# Shaping a minibinder for a cyanobacterial protein-tyrosine-phosphatase

The starting design is an 87-residue minibinder that rests its third and fourth helices and its tail against a protein-tyrosine-phosphatase from Cyanobacteriota. All structures and binding outcomes here are computed, not measured.

Target sequence: MPYKLLFVCLGNICRSPSAENIMNHLIAQAGLSESILCDSAGTSSYHVGSPPDRRMSAAASTKLGIKLRGQARQFQKSDFQDFDLILAMDQENYENILSLDRSQQFNHKVRLMCDFCSQHTLKQVPDPYYGGSEGFNQVIDLLVDACEGLLEYVVSQKNC

Starting binder: GDELDLDEEELEELEEELEEFFENEEDNFDEIIKKYIKSPKSAKKFAKVFAKVGKKAGKKSPKHQSFFFKNFRKLRRFRRENYPGHF

Computed backbone of the complex, before any changes:
Amino acid sequence: MPYKLLFVCLGNICRSPSAENIMNHLIAQAGLSESILCDSAGTSSYHVGSPPDRRMSAAASTKLGIKLRGQARQFQKSDFQDFDLILAMDQENYENILSLDRSQQFNHKVRLMCDFCSQHTLKQVPDPYYGGSEGFNQVIDLLVDACEGLLEYVVSQKNC
Amino acid sequence: GDELDLDEEELEELEEELEEFFENEEDNFDEIIKKYIKSPKSAKKFAKVFAKVGKKAGKKSPKHQSFFFKNFRKLRRFRRENYPGHF
């Protein structure tokens, strides 16, 4: 059974699709594509069906040489059962995810993305949607750091 | 030929050298990188062999796993610094 990761932000067009695609790239580079599966979702339905944000995609292409793939979808209650670990980009995302867990059974599955950083002290991945181009670059750097730490964490969990 | 890419003989040599590197937990990874990586193409092929050999080695123990990820991060840093846009 593969270990399943879900990345969650507000709209599922900037931060969470970036995390998903960066993580898939790292997983492939580590030879773990059969062992770890990724998806992403948003706490809002506003952008459902939309591809990743063009400005975010341009930043990922320029800085990393990767394409951001996917279509926005809303986080849903069944995701608690379907995924082993759910990564919230910020505190508001975290709270909104857990508001759907009324019996409080799944708190252990939800973590902040920045918990896995080793090169950055920020506690949350900022929302770049309303900012300038430097905001997208900052988010990419932060997500690369977090994804590297997350990959090592996930492998340690599977080997236990 | 492409002098900046790795041919089949060089890939076999690389695999043997990486097997020894992981077996002995050597400290010469920067030298191995410089020997085999000359371009984005050779970096990509290097990374594939590294993942194949290193994943197998990393399953032996938590110490071997840590050694794999330490060097995985070194390889990624090298590629980012030398080949911007080739993550």
């Amino acid at each position: 059974m593969p270990y399943k990761l879900l990345f969650v932000c507000l709209g599922n067009i900037c931060r969470s699709p970036s995390a998903e695609n960066i993580m898939n790239h790292l997983i492939a580079q580590a030879g773990l594509s059969e062992s770890i599966l990724c998806d992403s979702a948003g706490t809002s339905s506003y952008h459902v069906g939309s591809p990743p944000d063009r400005r975010m995609s341009a930043a990922a292409s320029t800085k990393l040489g990767i394409k951001l793939r996917g279509q926005a979808r809303q986080f849903q209650k069944s995701d608690f059962q379907d995924f082993d670990l759910i990564l919230a980009m910020d505190q508001e995302n975290y709270e909104n995810i857990l508001s759907l867990d009324r019996s409080q059974q799944f708190n252990h599955k939800v973590r902040l993305m920045c918990d896995f950083c080793s090169q950055h002290t920020l506690k949350q991945v900022p929302d770049p949607y309303y900012g300038g181009s430097e905001g997208f670059n900052q988010v990419i750097d932060l997500l690369v750091d977090a994804c590297e730490g997350l990959l090592e964490y996930v492998v340690s969990q599977k080997n236990c | 030929g492409d002098e900046l890419d790795l041919d089949e003989e060089e890939l076999e040599e690389l695999e043997e050298e990486l097997e020894e590197f992981f077996e002995n937990e050597e400290d010469n990874f920067d030298e191995i990188i410089k020997k085999y990586i000359k371009s984005p193409k050779s970096a990509k092929k290097f990374a594939k062999v590294f993942a194949k050999v290193g994943k197998k080695a990393g399953k032996k123990s938590p110490k071997h796993q840590s050694f794999f990820f330490k060097n995985f991060r070194k390889l990624r840093r090298f590629r980012r610094e030398n080949y911007p846009g080739h993550f």

The binder's Ala51, Phe68 and Phe72 gather around target Ala30, while Phe69 lies against target Leu151, Glu152 and Val155. Arg73 and Arg76 form salt bridges with target Glu152 and Glu148, respectively, and the terminal Phe87 sits among target His25, Leu26, Leu64 and Val144.

Each mutant is made from the parent sequence, meaning the best design so far, and compared with it. Residues belong to the binder unless identified as the target's.

## Helix 4 and the patch around target Ala30

The first mutant changes glutamine 65 to threonine, arginine 76 to aspartate and glycine 85 to phenylalanine. Gln65 contacts target Val155 and Asn159, Arg76 reaches target Leu26, Gln29 and Glu148, and Gly85 skims target residues 62 to 65. What is the net effect on predicted binding?

Result: Essentially none, so the parent sequence stays. Thr65 loosens its contacts, Phe85 meets target Thr62, and Asp76 puts a negative charge near target Glu148. Arg79 and Arg80 take over polar contacts from Arg76, perhaps offsetting some of the repulsion.

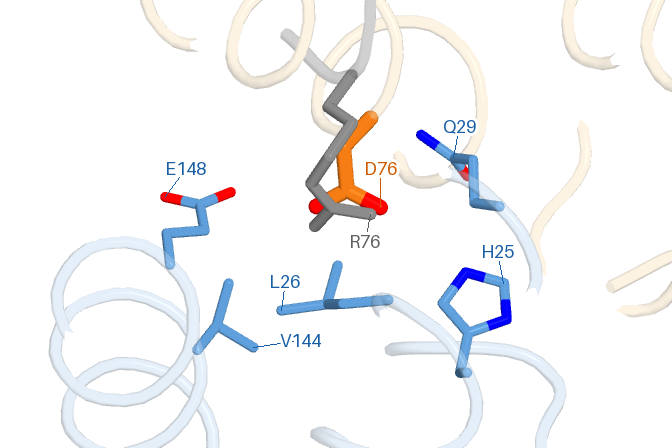
Arginine 76 to aspartate, with the old side chain gray, the new one orange, and target His25, Leu26, Gln29, Val144 and Glu148 blue. In every panel, a dashed line is a polar contact in that particular model; the text follows the consensus of the predictions, so the two can differ.

Phe68, on helix 4, rests on target Ala30. True or false: mutating phenylalanine 68 to tryptophan would boost predicted affinity?

Result: False; predicted affinity goes down. The mutant has no reliable modelled placement, so crowding by the larger ring is only a possibility.

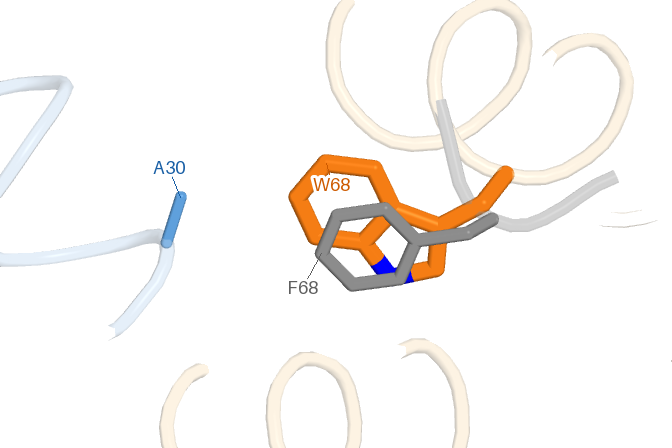
Phenylalanine 68 to tryptophan, beside target Ala30.

Ala51 meets the same target alanine from helix 3. Will mutating alanine 51 to leucine let the binder engage the target more strongly?

Result: No, less strongly, according to the prediction. The bound arrangement is uncertain, but this spot may have room only for a small side chain.

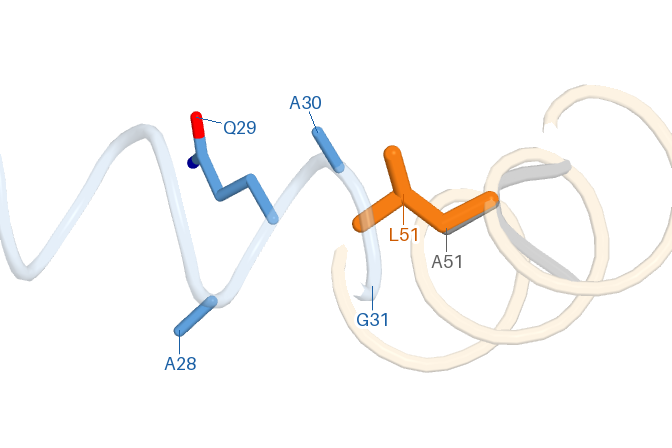
Alanine 51 to leucine, laid onto the parent's pose near target Ala28, Gln29, Ala30 and Gly31.

Ser66, on helix 4, only grazes target Glu152. Should mutating serine 66 to lysine give worse binding than the parent sequence?

Result: No, it is predicted to bind far better, and it becomes the parent sequence. Lys66 still only grazes the glutamate. Elsewhere, Phe72 gains target Leu26 and Arg79 hydrogen-bonds to target Gln29, while Arg76 loses its salt bridge. A positive charge near an acidic surface may help, though direct contacts do not explain so large a gain.

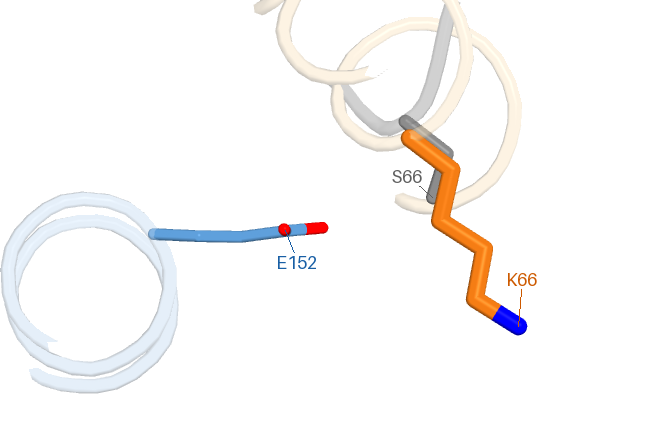
Serine 66 to lysine, near target Glu152.

## The tail and the start of helix 4

Pro84 lies in the tail, without lasting target contact. What is the net effect of mutating proline 84 to alanine?

Result: A large net loss in predicted binding. Ala84 brushes target Leu64 and Gly65, while Phe87 loses target Leu26 and Gln65 loses its packing against target Val155. Proline restricts backbone motion, so it may hold the tail in a useful shape.

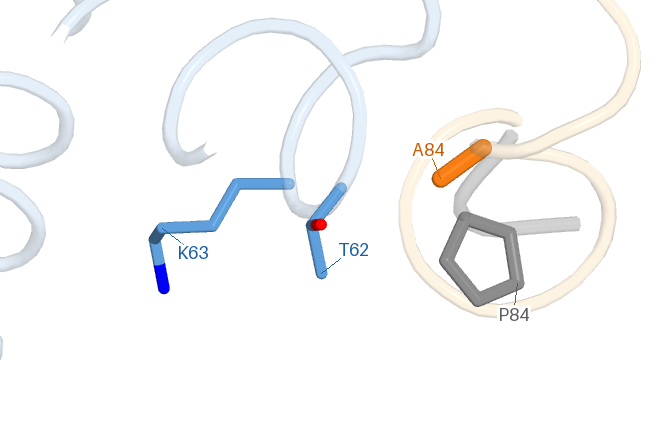
Proline 84 to alanine, near target Thr62 and Lys63.

Gln65 lies against target Val155 and Ser156, Phe67 has no regular partner, and His86 skims target Leu64. True or false: mutating glutamine 65 to arginine, phenylalanine 67 to arginine and histidine 86 to phenylalanine would boost affinity?

Result: False; predicted affinity falls sharply. No dependable structure of the complex emerges, and the loss cannot be assigned to any one mutation.

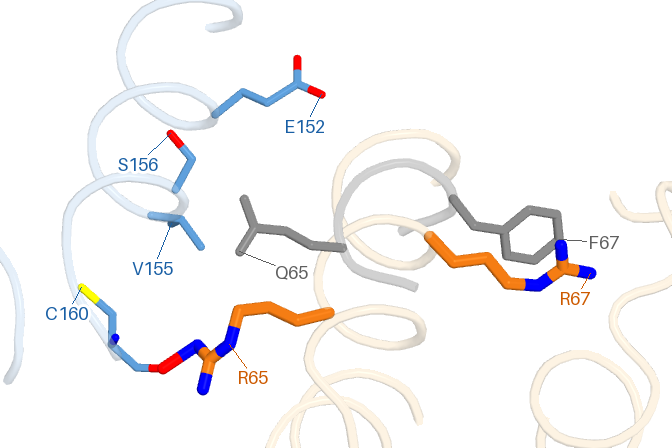
Glutamine 65 to arginine and phenylalanine 67 to arginine, with target Glu152, Val155, Ser156 and Cys160.

## Helices 3 and 4 beside the target's Gly31–Leu32 loop

Gly58, on helix 3, makes no sustained target contact. Will mutating glycine 58 to leucine let the binder engage more strongly?

Result: Yes, stronger binding is predicted, and Leu58 is carried forward. It settles against target Leu32, while Lys55 gives up that contact and its hydrogen bond to target Gly31. Leucine probably helps by covering nonpolar surface, and it also favors a helix more than glycine does.

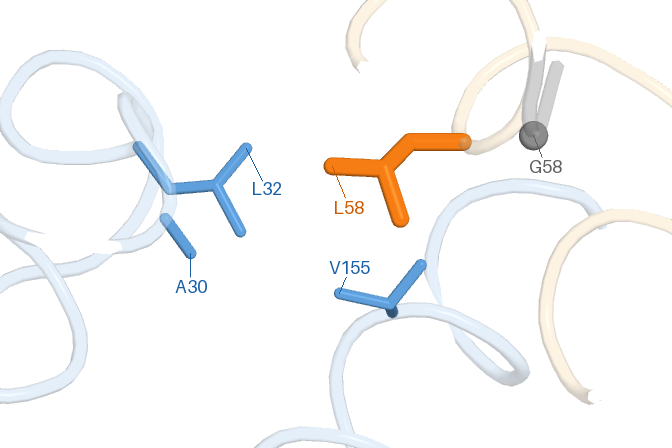
Glycine 58 to leucine, with target Ala30, Leu32 and Val155.

Lys55 now only brushes target Gly31, while Phe72 spans target Leu26, Gln29, Ala30 and Leu151. Should mutating lysine 55 to glutamine and phenylalanine 72 to leucine weaken binding?

Result: No, the pair is expected to bind better, and both enter the parent sequence. Gln55 hydrogen-bonds to the backbone of target Ala30 and rests on target Gly31. Leu72 keeps only target Ala30, but Arg76 regains its salt bridge with target Glu148. This mutant alone cannot divide the credit.

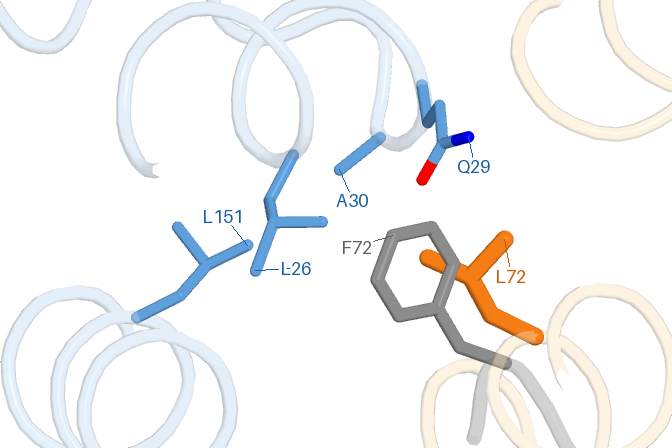
Phenylalanine 72 to leucine, with target Leu26, Gln29, Ala30 and Leu151.

Leu58 covers target Leu32, and Phe69 covers target Leu151, Glu152 and Val155. What is the net effect of mutating leucine 58 to tyrosine and phenylalanine 69 to isoleucine?

Result: A net loss in computed binding. Tyr58 makes only glancing contacts, and Ile69 retains just target Leu151. Thinner packing at either position could be responsible.

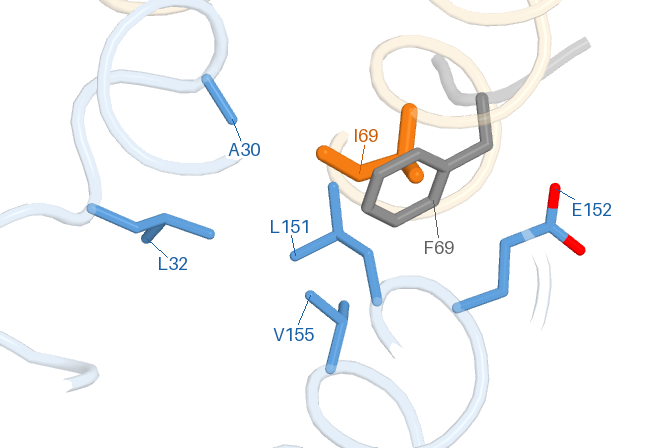
Phenylalanine 69 to isoleucine, with target Ala30, Leu32, Leu151, Glu152 and Val155.

Arg76 hydrogen-bonds to target Gln29 and the backbone of target Leu26, and pairs with target Glu148. True or false: mutating arginine 76 to methionine would boost affinity?

Result: False; modelled affinity goes down. Met76 touches target Leu26 but cannot replace those polar links. Arg79 and Arg80 step in, as they do in the Asp76 triple mutant, yet here that seems insufficient.

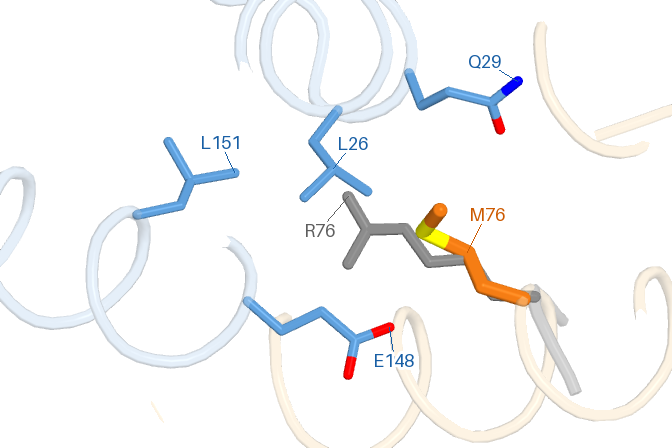
Arginine 76 to methionine, with target Leu26, Gln29, Glu148 and Leu151.

Gln55 holds the backbone of target Ala30 and lies against target Gly31. Will returning glutamine 55 to lysine let the binder engage more strongly?

Result: No, weaker binding is predicted. Lys55 finds no lasting partner. This isolates a benefit from glutamine, whose shorter, neutral side chain seems better placed to bond with the target backbone in this parent.

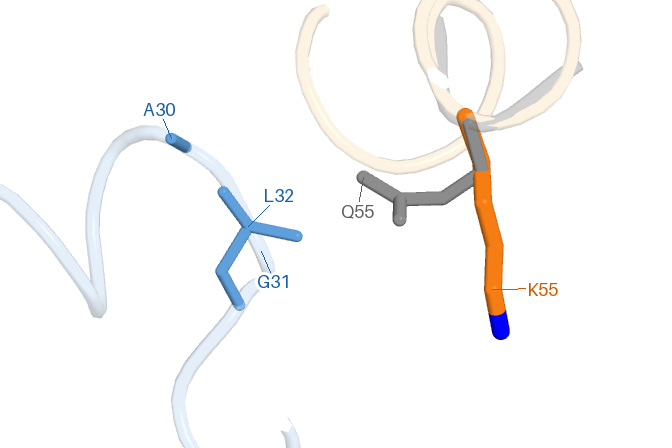
Glutamine 55 to lysine, beside target Ala30, Gly31 and Leu32.

Glu25 sits in a loop with no stable target contact, Leu58 meets target Leu32, and Gln65 meets target Val155. Should mutating glutamate 25 to glycine, leucine 58 to isoleucine and glutamine 65 to isoleucine give worse binding than the parent sequence?

Result: Yes, far worse in the prediction. Ile65 keeps target Val155, but Ile58 scarcely reaches target Leu32, and Phe87 loses its backbone hydrogen bond to target Leu64. Isoleucine branches close to the backbone and may fit these helices poorly, though no mutation is isolated.

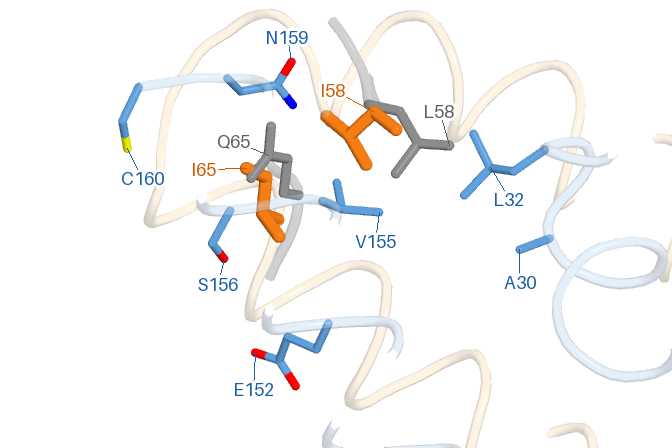
Glutamine 65 to isoleucine and leucine 58 to isoleucine, with target residues including Leu32, Val155 and Ser156.

## The surface around target Leu26, Leu32 and Leu64

Leu72 touches target Ala30, Arg76 links target Leu26, Gln29 and Glu148, and Arg80 pairs with target Asp141. What is the net effect of mutating leucine 72 to phenylalanine, arginine 76 to methionine and arginine 80 to isoleucine?

Result: A net gain in predicted binding, and all three are carried forward. Phe72 again spans target Leu26, Gln29, Ala30 and Leu151, Met76 lies on target Leu26 and Gln29, and Ile80 meets target Leu64. Arg77 now bonds with target Gln119, Asp145 and Glu148. Methionine, unfavorable alone, may work here because its neighbors extend the nonpolar face while Arg77 serves the acidic patch.

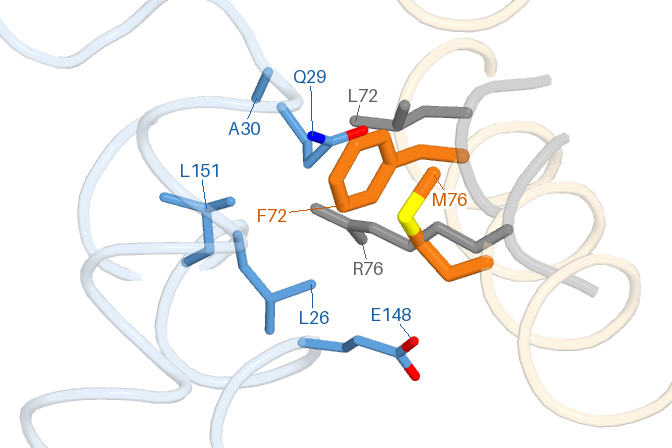
Arginine 76 to methionine and leucine 72 to phenylalanine, with target Leu26, Gln29, Ala30, Glu148 and Leu151.

The restored Phe72 bridges the target helices that carry Ala30 and Leu151. True or false: mutating phenylalanine 72 to leucine, now by itself, would boost affinity?

Result: False; computed affinity drops steeply. Leu72 only skims target Gln29, Ala30 and Leu151, and Arg77 loses target Asp145. Leucine is probably too small to fill the site. Its earlier success comes alongside the change to Gln55, with Arg76 still present.

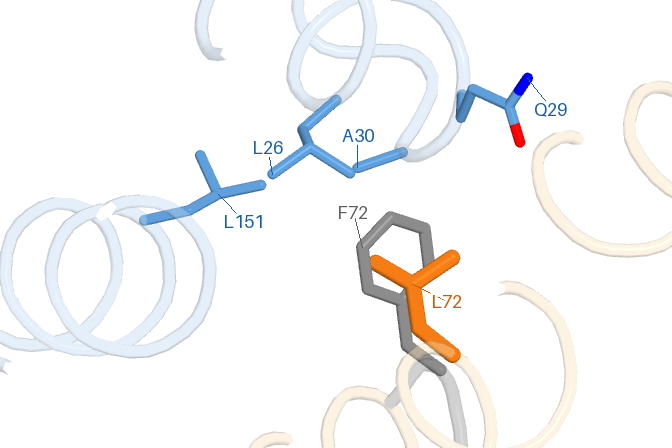
Phenylalanine 72 to leucine, among target Leu26, Gln29, Ala30 and Leu151.

While Phe72 fills that site, Pro84 brushes target Thr62 and Lys63, and Gly85 forms backbone hydrogen bonds with both. Will mutating phenylalanine 72 to isoleucine, proline 84 to tyrosine and glycine 85 to tryptophan strengthen engagement?

Result: No, it is predicted to be much weaker. Ile72 retains only target Gln29, Tyr84 has no steady partner, and Trp85 merely grazes target Gly65. Phe87 also loses its hydrogen bond to target His25. Poorer central packing and a distorted tail may both contribute.

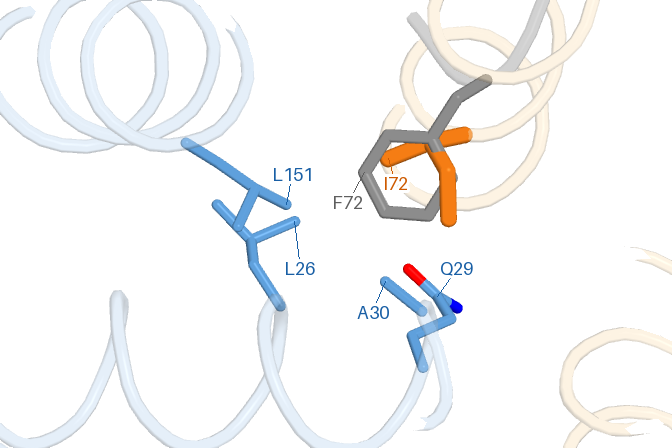
Phenylalanine 72 to isoleucine, with target Leu26, Gln29, Ala30 and Leu151.

Phe72 and Phe87 share target Leu26, and Phe87 also lies against target His25 and Leu64. Should mutating phenylalanine 72 to aspartate and phenylalanine 87 to leucine make binding worse?

Result: Yes, it is expected to be worse than the parent sequence. Asp72 brings its negative charge against target Glu148, while Leu87 keeps the backbone hydrogen bonds but loses target Leu26. Leu58 and Phe68 lose their packing too. Repulsion and reduced nonpolar contact are both plausible causes.

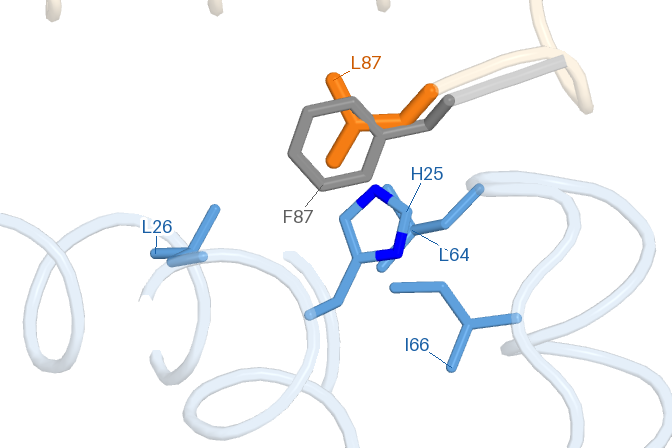
Phenylalanine 87 to leucine, with target His25, Leu26, Leu64 and Ile66.

The ring of Phe72 touches target Leu26 and Leu151 as well as Gln29 and Ala30. What is the net effect of mutating phenylalanine 72 to tryptophan?

Result: A net loss in modelled binding. Trp72 misses both target leucines, Phe68 leaves target Ala30, and Met76 leaves target Gln29. The bigger ring apparently disturbs its neighbors, suggesting that shape matters more than bulk.

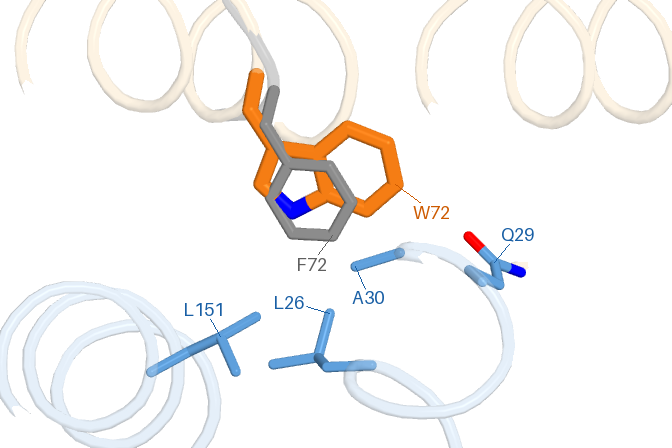
Phenylalanine 72 to tryptophan, with target Leu26, Gln29, Ala30 and Leu151.

On helix 3, Leu58 still rests against target Leu32. True or false: mutating leucine 58 to methionine would boost affinity?

Result: False; predicted affinity goes down. Met58 makes no lasting target contact, and Arg77 loses its salt bridge with target Asp145. Although also nonpolar, flexible methionine may settle against this loop less readily than leucine.

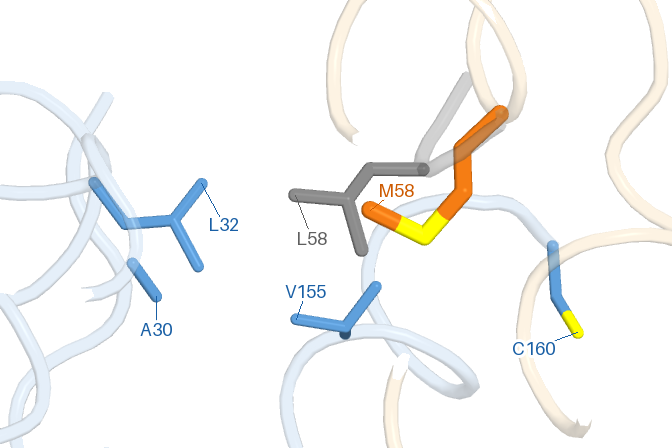
Leucine 58 to methionine, with target Ala30, Leu32, Val155 and Cys160.

## The whole interface

The best design overall is the mutant that combines Phe72, Met76 and Ile80: GDELDLDEEELEELEEELEEFFENEEDNFDEIIKKYIKSPKSAKKFAKVFAKVGQKALKKSPKHQKFFFKNFRKLMRFRIENYPGHF

It differs from the start at Gln55, Leu58, Lys66, Met76 and Ile80. It is predicted to bind far better, with a confidently modelled interface.

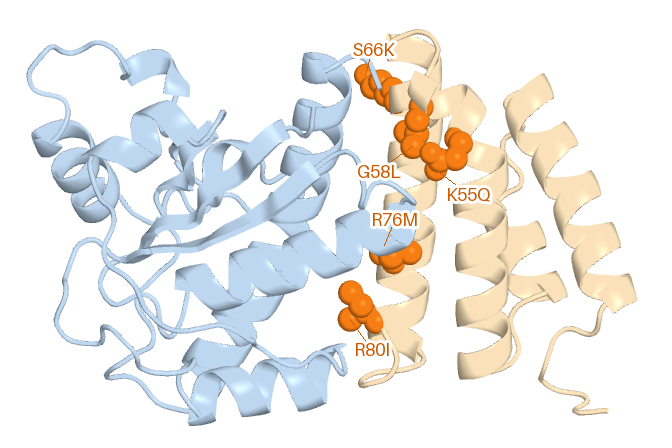
The final complex, with the target pale blue, the binder pale orange, and side chains that differ from the start as orange spheres.

The predictions favor a closely fitted nonpolar face. Small Ala51 and aromatic Phe68 meet target Ala30, Leu58 covers target Leu32, Phe69 covers target Leu151 and Val155, and Phe72 reaches from target Leu26 to Leu151. Met76 and Ile80 extend this face toward target Leu64, and are favored in combination with Phe72.

Around it, they favor glutamine at 55 to bond with the target backbone, and positive side chains at 66, 73 and 77 near the target's acidic Asp145, Glu148 and Glu152. The preferred tail keeps Pro84, with Gly85 and Phe87 making backbone hydrogen bonds and the Phe87 ring against target His25, Leu26 and Leu64.

They disfavor extra bulk at 51 or 68, replacing Leu58 or Pro84, and either a smaller or a larger side chain at 72 in the final setting. Negative charge near target Glu148 brings no predicted benefit in the combinations tried, and methionine at 76 is best avoided without the accompanying changes along helix 4.